A histidine marked this site on a PqqD family protein from Bacillota. It followed a pair of tyrosines along a strand whose backbone was open to hydrogen bonding, with acidic loops and a helical surface nearby.

Target sequence: MKYKLSSNLNISKTDDGGSIVLNSNDGQYYHLDQLTTNFLNLLIEGVSFEEFCKNISISYSVKLSQVMEDYKEILEKLQKLQILEVDK

Starting nanobody (VHH) sequence: QVQLQESGGGLVQAGGSLRLSCAVSGSSVSLLNVGWYRQAPGKQREFVASITSGGSTRYRDSVKGRFTISRDNAKNTVYLQMNSLKPEDTAVYYCNAYPAPTRRSDVAPLYWGQGTQVTVSS

Predicted starting complex, target first:
Amino acid sequence: MKYKLSSNLNISKTDDGGSIVLNSNDGQYYHLDQLTTNFLNLLIEGVSFEEFCKNISISYSVKLSQVMEDYKEILEKLQKLQILEVDK
Amino acid sequence: QVQLQESGGGLVQAGGSLRLSCAVSGSSVSLLNVGWYRQAPGKQREFVASITSGGSTRYRDSVKGRFTISRDNAKNTVYLQMNSLKPEDTAVYYCNAYPAPTRRSDVAPLYWGQGTQVTVSS
């Protein structure tokens, strides 16, 4: 499954490594923390959801199943907020 | 629903001082990450300073040593003390806030105030 950024976003990096996202379609602002920003960027670059979660599990010594549950919620939220779309 | 109201802007001569306030309603400020941004005419909005719910602070390099961000939980207010002001500091100053994350990765609604004008004359 490949993902792309939605087309009507303005994204600014924050000093803490996160992002401020404006969705110009609805005028809503969001803050993404550093890990969510990294997740978004890696998915857009073609890193799979499973590969990302394995890397996080190893890096932070957290069970893979817990990482996948947490990031599945984030992935669904990013899609509901029209920040991320499935790429055909 | 979090609401933010800036105050304390004005006209000041170079070398002077101002204290900006960001009054928060709809949440305890202790649960928020709060930042100050500024925007000069024709420029993009830029980061100035931030304070996390845990009290950690960050500053833009050009304001370090001149600006201090602080929080008063009893007044539900965040302050930006601006000393040794320069004409380059002239901008509209905005505070923003988002709920501190309850986990390592989060997407949070971000709230902005309406802004307060700071003008530094030479």

All structures and outcomes here were computed from models rather than measured. Numbering ran sequentially along each chain, following no antibody scheme. Each round mutated the best design so far, the incumbent, and was judged against it.

At the start, the binder's CDR3 ran along target residues Y29 to D33 and reached the helices. CDR2 and the framework met the target's D15, D16, I20 and Y29.

## Round 1: R103L

The binder bearing R103L, in CDR3, was predicted to underperform the incumbent. The arginine had formed a salt bridge with target E73, despite lying near the like charge of target K77. The leucine variant could not be placed reliably, and the lost charge pairing probably outweighed any relief from repulsion.

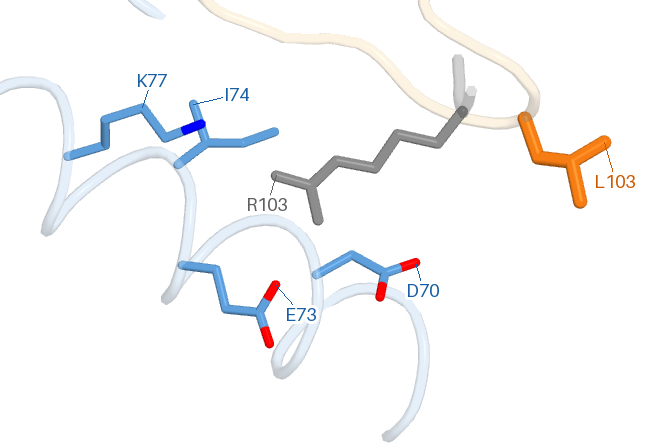
R103L near target D70, E73, I74 and K77, with the old side chain gray, the new one orange and target residues blue. Only one of the repeated predictions is pictured each time, with dashes for its possible hydrogen bonds; a bond that most other predictions lack is treated as absent in the text.

## Round 2: S105F

Predicted affinity following S105F, in CDR3, turned out far higher, and the mutation was kept. Serine had hydrogen-bonded to target T36, whereas phenylalanine lay against L35, D70, Y71 and I74 on the target's helices. Covering this largely nonpolar patch plausibly repaid the lost hydrogen bonds. Elsewhere, binder R58 exchanged contact with target D16 for a salt bridge to D15, and binder D106 lost its salt bridge to target K77.

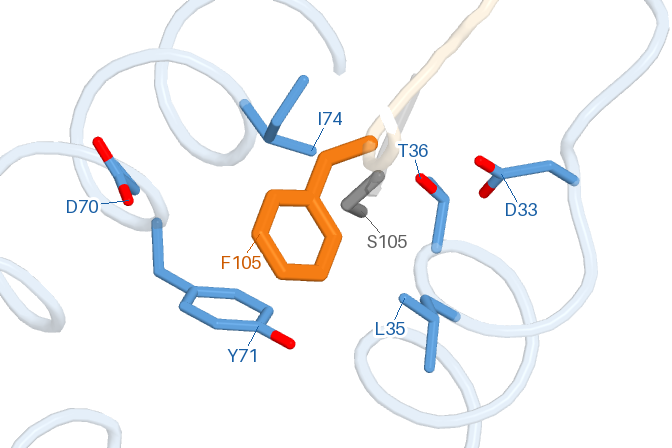
S105F with target D33, L35, T36, D70, Y71 and I74.

## Round 3: D106L

Modelling suggested that D106L, in CDR3, greatly loosened binding. The aspartate had made backbone-mediated hydrogen bonds with target D33 and T36, and no dependable binding geometry emerged with leucine. A bulky hydrocarbon may have been ill suited to this polar junction of loop and helix.

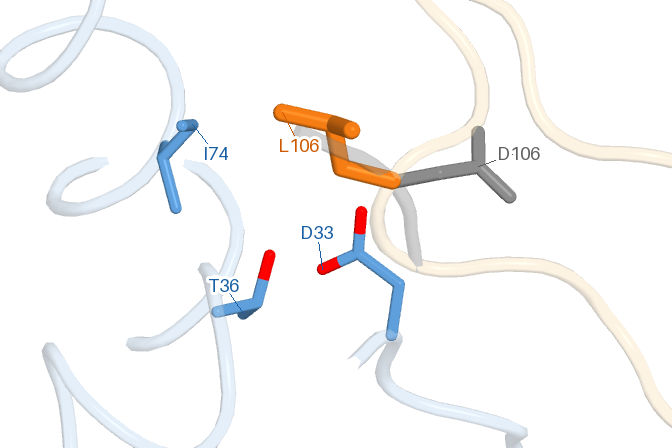
D106L with target D33, T36 and I74.

## Round 4: D106S

Computed affinity after D106S stood above that of the incumbent, and serine was carried forward. It preserved the hydrogen bonds to target D33 and T36, so the contacts alone did not explain the gain. A small polar residue perhaps kept the geometry while removing a negative charge beside target D33.

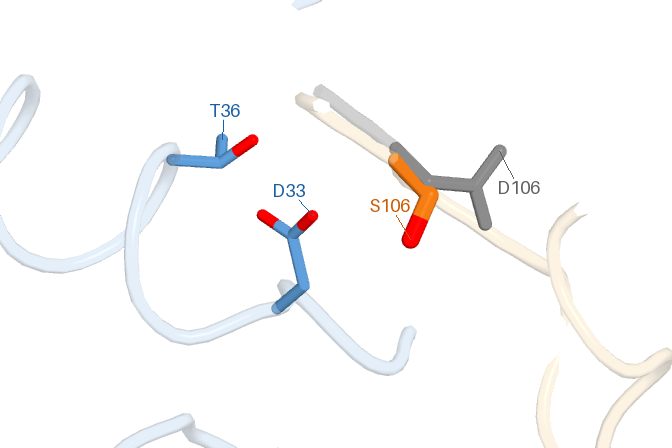
D106S with target D33 and T36.

## Round 5: A108Q

What A108Q produced was tighter predicted binding, and this design became the incumbent. Both alanine and glutamine at this CDR3 position paired backbone to backbone with target H31. No new side-chain contact accounted for the improvement.

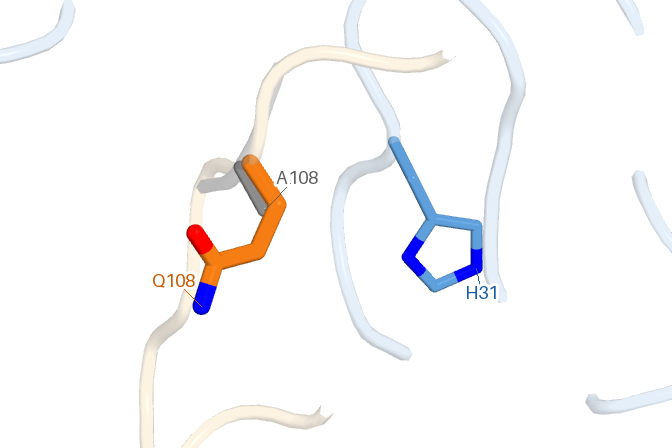
A108Q beside target H31.

## Round 6: F105A

The binder bearing F105A fell far short of the incumbent in the prediction. Phenylalanine had rested on target L35, Y71 and I74, with a backbone hydrogen bond to D33. The alanine variant found no convincing placement, suggesting that this version of the loop relied on the ring's packing.

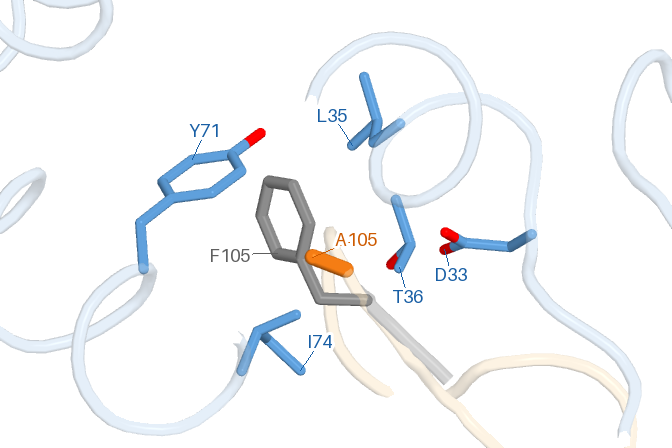
F105A with target D33, L35, T36, Y71 and I74.

## Round 7: L110V

Predicted affinity following L110V, in CDR3, turned out far lower. Leucine had nestled against target I20, Y29 and Y30 while pairing with the Y29 backbone. Valine kept the pairing and both tyrosines, and added contacts with target Q28 and H31, but no longer reached I20. The shorter side chain apparently filled this hydrophobic spot less well.

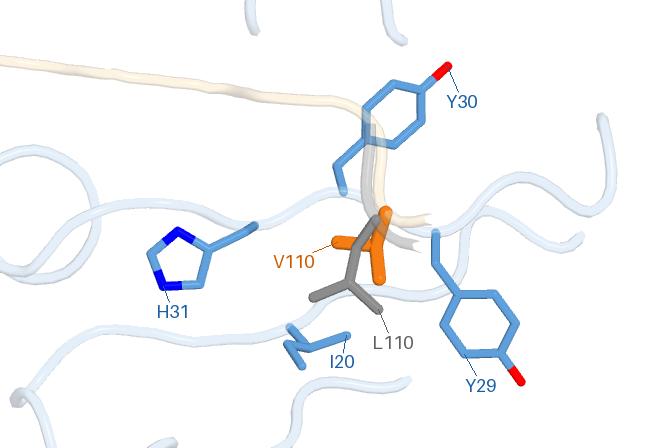
L110V with target I20, Y29, Y30 and H31.

## Round 8: Y98L

Modelling indicated that Y98L, in CDR3, loosened binding sharply. Tyrosine had both leaned on target H31 and hydrogen-bonded to it. Leucine offered neither ring nor hydroxyl, which may explain why the arrangement of the complex became uncertain.

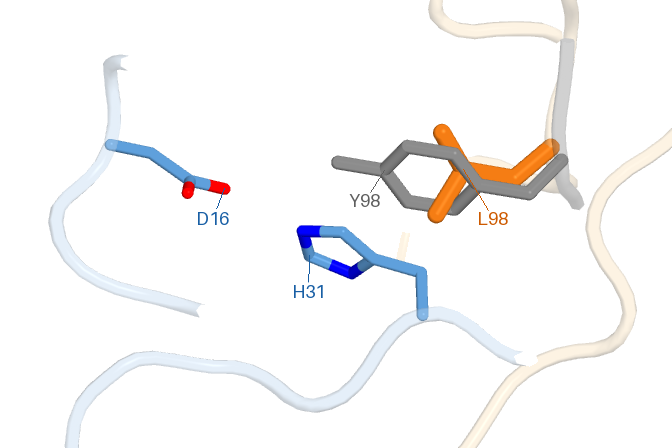
Y98L with target D16 and H31.

## Round 9: Y98R

Expected affinity after Y98R stood far below that of the incumbent. Arginine retained both packing and hydrogen bonding with target H31, although binder R58 lost its salt bridge to target D15. A flexible, charged side chain was presumably a poor substitute for a rigid, neutral ring, even with similar contacts.

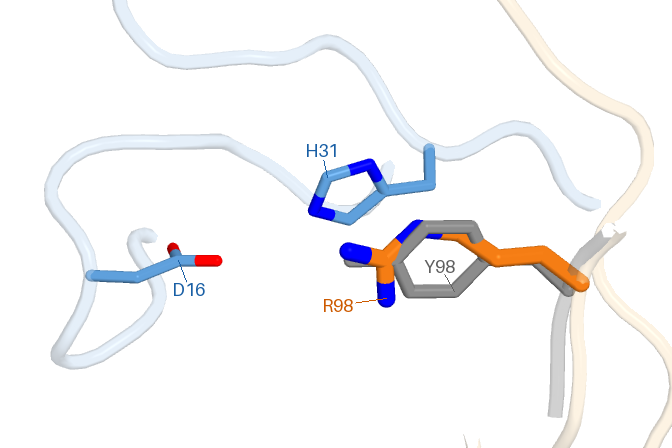
Y98R with target D16 and H31.

## Round 10: Y59L and L110S

Together, Y59L and L110S produced much weaker predicted binding. Position 59, in CDR2, had no persistent target contact before or after. Serine at 110 stayed against target Y29 and Y30 but lost I20, which binder W112 now touched. This echoed the valine result, though the damage could not be assigned to either mutation alone.

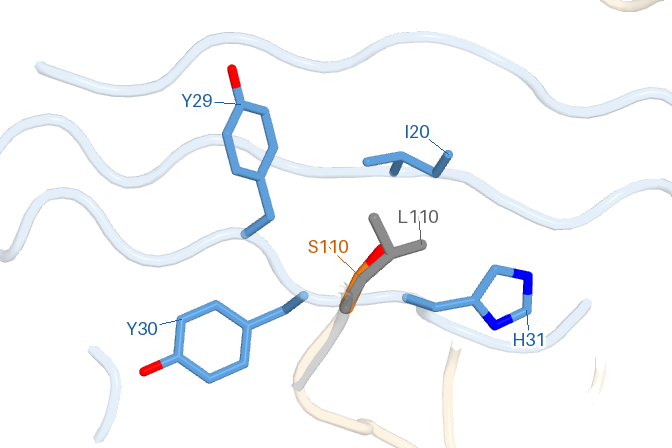
L110S with target I20, Y29, Y30 and H31.

## Round 11: P109V

The binder bearing P109V, in CDR3, was predicted to perform much like the incumbent, so proline stayed. Proline had only grazed target Q28, Y29 and Y30. Valine settled against Y30, but the closer contact brought no evident benefit.

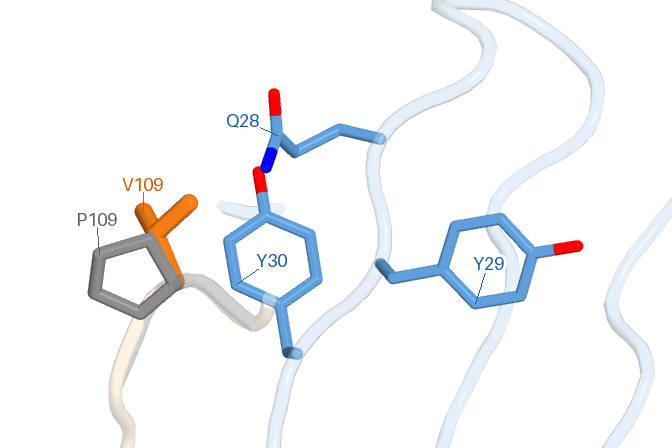
P109V with target Q28, Y29 and Y30.

## Round 12: L110W

Computed affinity following L110W turned out far lower. Leucine's fit against target I20, Y29 and Y30 gave way to a poorly defined complex. The indole was probably too large for the space, so hydrophobicity alone seemed insufficient.

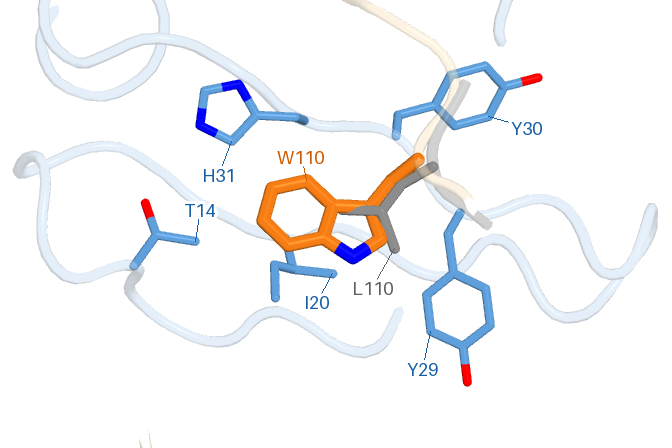
L110W with target T14, I20, Y29, Y30 and H31.

## Round 13: L110K

The model suggested that L110K greatly loosened binding. No trustworthy arrangement replaced leucine's contacts with target I20, Y29 and Y30. Lysine had ample reach, but burying its charge among these side chains was likely costly.

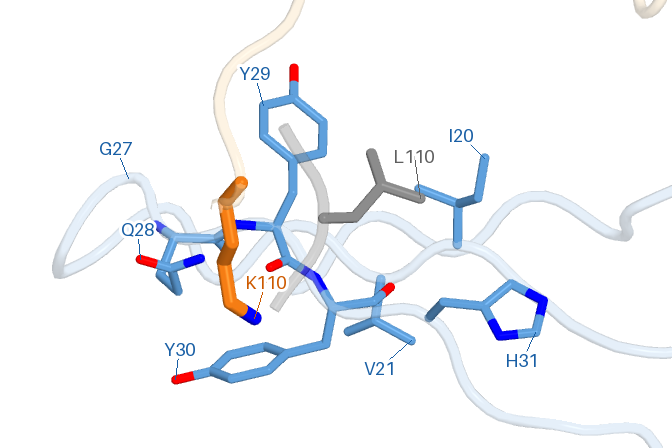
L110K laid onto the earlier design's pose, with target I20, Y29, Y30, H31 and their neighbours.

## Round 14: S106T and V107I

Predicted affinity after S106T and V107I, both in CDR3, stood far below that of the incumbent. Threonine kept the hydrogen bonds to target D33 and T36. Isoleucine retained valine's packing with target Y30 and L32 and its backbone hydrogen bond to K77, while also pressing against T36, K77, L78 and L81. The added contacts may have reflected crowding, but neither mutation was tested separately.

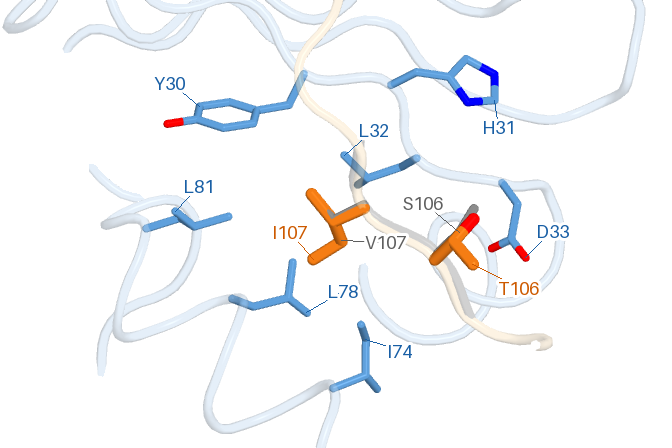
S106T and V107I with target Y30 to D33, I74, L78 and L81.

## Round 15: N96Q

What N96Q produced, at the base of CDR3, was weaker predicted binding. Asparagine and glutamine each merely brushed target I20, leaving the loss unexplained by the contacts.

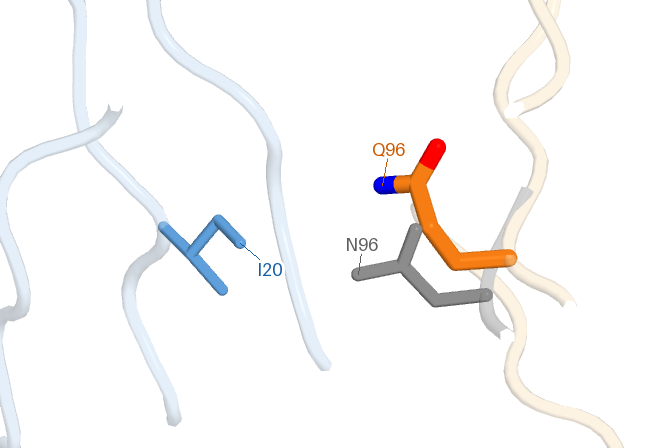
N96Q beside target I20.

## Round 16: P109A

The binder bearing P109A roughly matched the incumbent in the prediction and was not adopted. Alanine skimmed target Y29 and Y30, as proline had, without reaching Q28. Taken with the valine result, this suggested that the side chain at 109 contributed little.

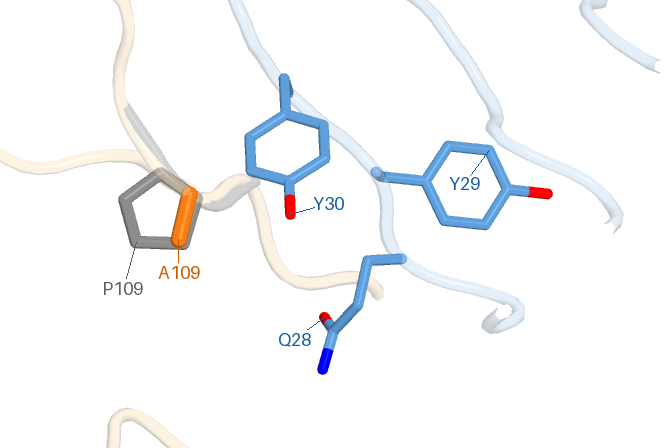
P109A with target Q28, Y29 and Y30.

## Round 17: P99R and F105A

Predicted affinity following P99R and F105A, both in CDR3, turned out higher, and the pair was kept. Neither proline nor arginine at 99 held a steady target contact. Alanine at 105 kept the backbone hydrogen bond to target D33 and contact with Y71 but gave up L35 and I74, and binder V107 lost its backbone hydrogen bond to target K77.

These contacts did not explain the gain. Because F105A alone had fared far worse on the same incumbent, P99R appeared to compensate, perhaps by reshaping the loop or adding positive charge near an acidic surface. Its effect with phenylalanine still present was never tested.

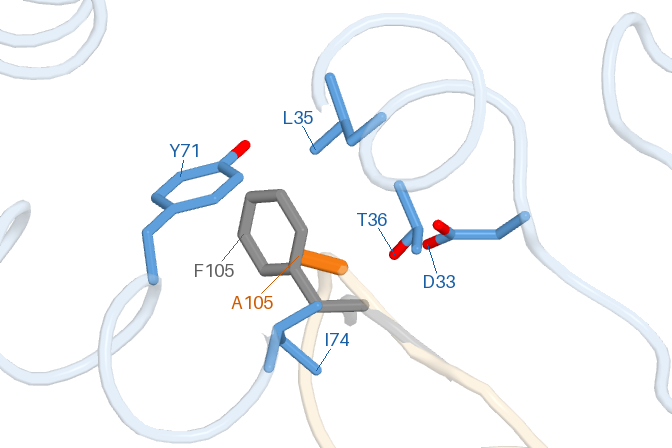
F105A with target D33, L35, T36, Y71 and I74.

## The resulting design and its lessons

The best design came from round 17 and was predicted to bind far better than the starting nanobody, from which it differed by P99R, S105A, D106S and A108Q.

Final sequence: QVQLQESGGGLVQAGGSLRLSCAVSGSSVSLLNVGWYRQAPGKQREFVASITSGGSTRYRDSVKGRFTISRDNAKNTVYLQMNSLKPEDTAVYYCNAYRAPTRRASVQPLYWGQGTQVTVSS

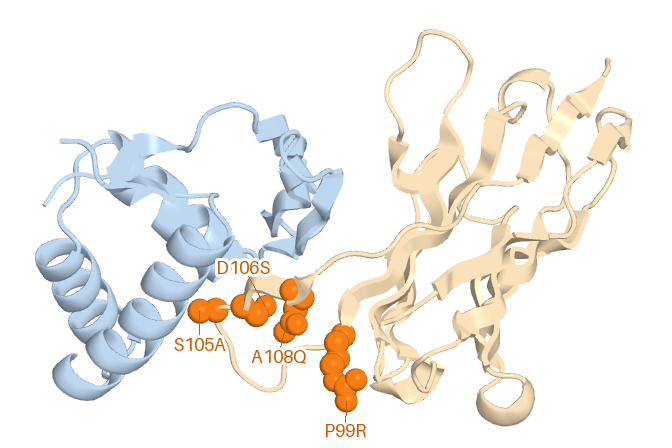
The whole final complex, with the target pale blue, the binder pale orange and side chains that differ from the start as orange spheres.

The predictions favored a CDR3 that paired its backbone at 106, 108 and 110 with target D33, H31 and Y29. Among the side chains tried, they preferred leucine at 110 against target I20, Y29 and Y30, tyrosine at 98 against target H31, and arginine at 103, which ended in salt bridges with target D70 and E73. Small, neutral, polar serine suited binder position 106, alongside valine at 107, glutamine at 108 and asparagine at 96, while 109 tolerated both replacements. Binder Y37, F47, R58, R104 and W112 completed the interface but were never varied.

Position 105 depended on context: the predictions favored either an aromatic ring against the target's helices or, better still, alanine accompanied by R99. They disfavored that alanine alone, a shorter, much larger or charged residue at 110, loss of the tyrosine at 98, leucine at 103 or 106, and enlarging 106 and 107 together.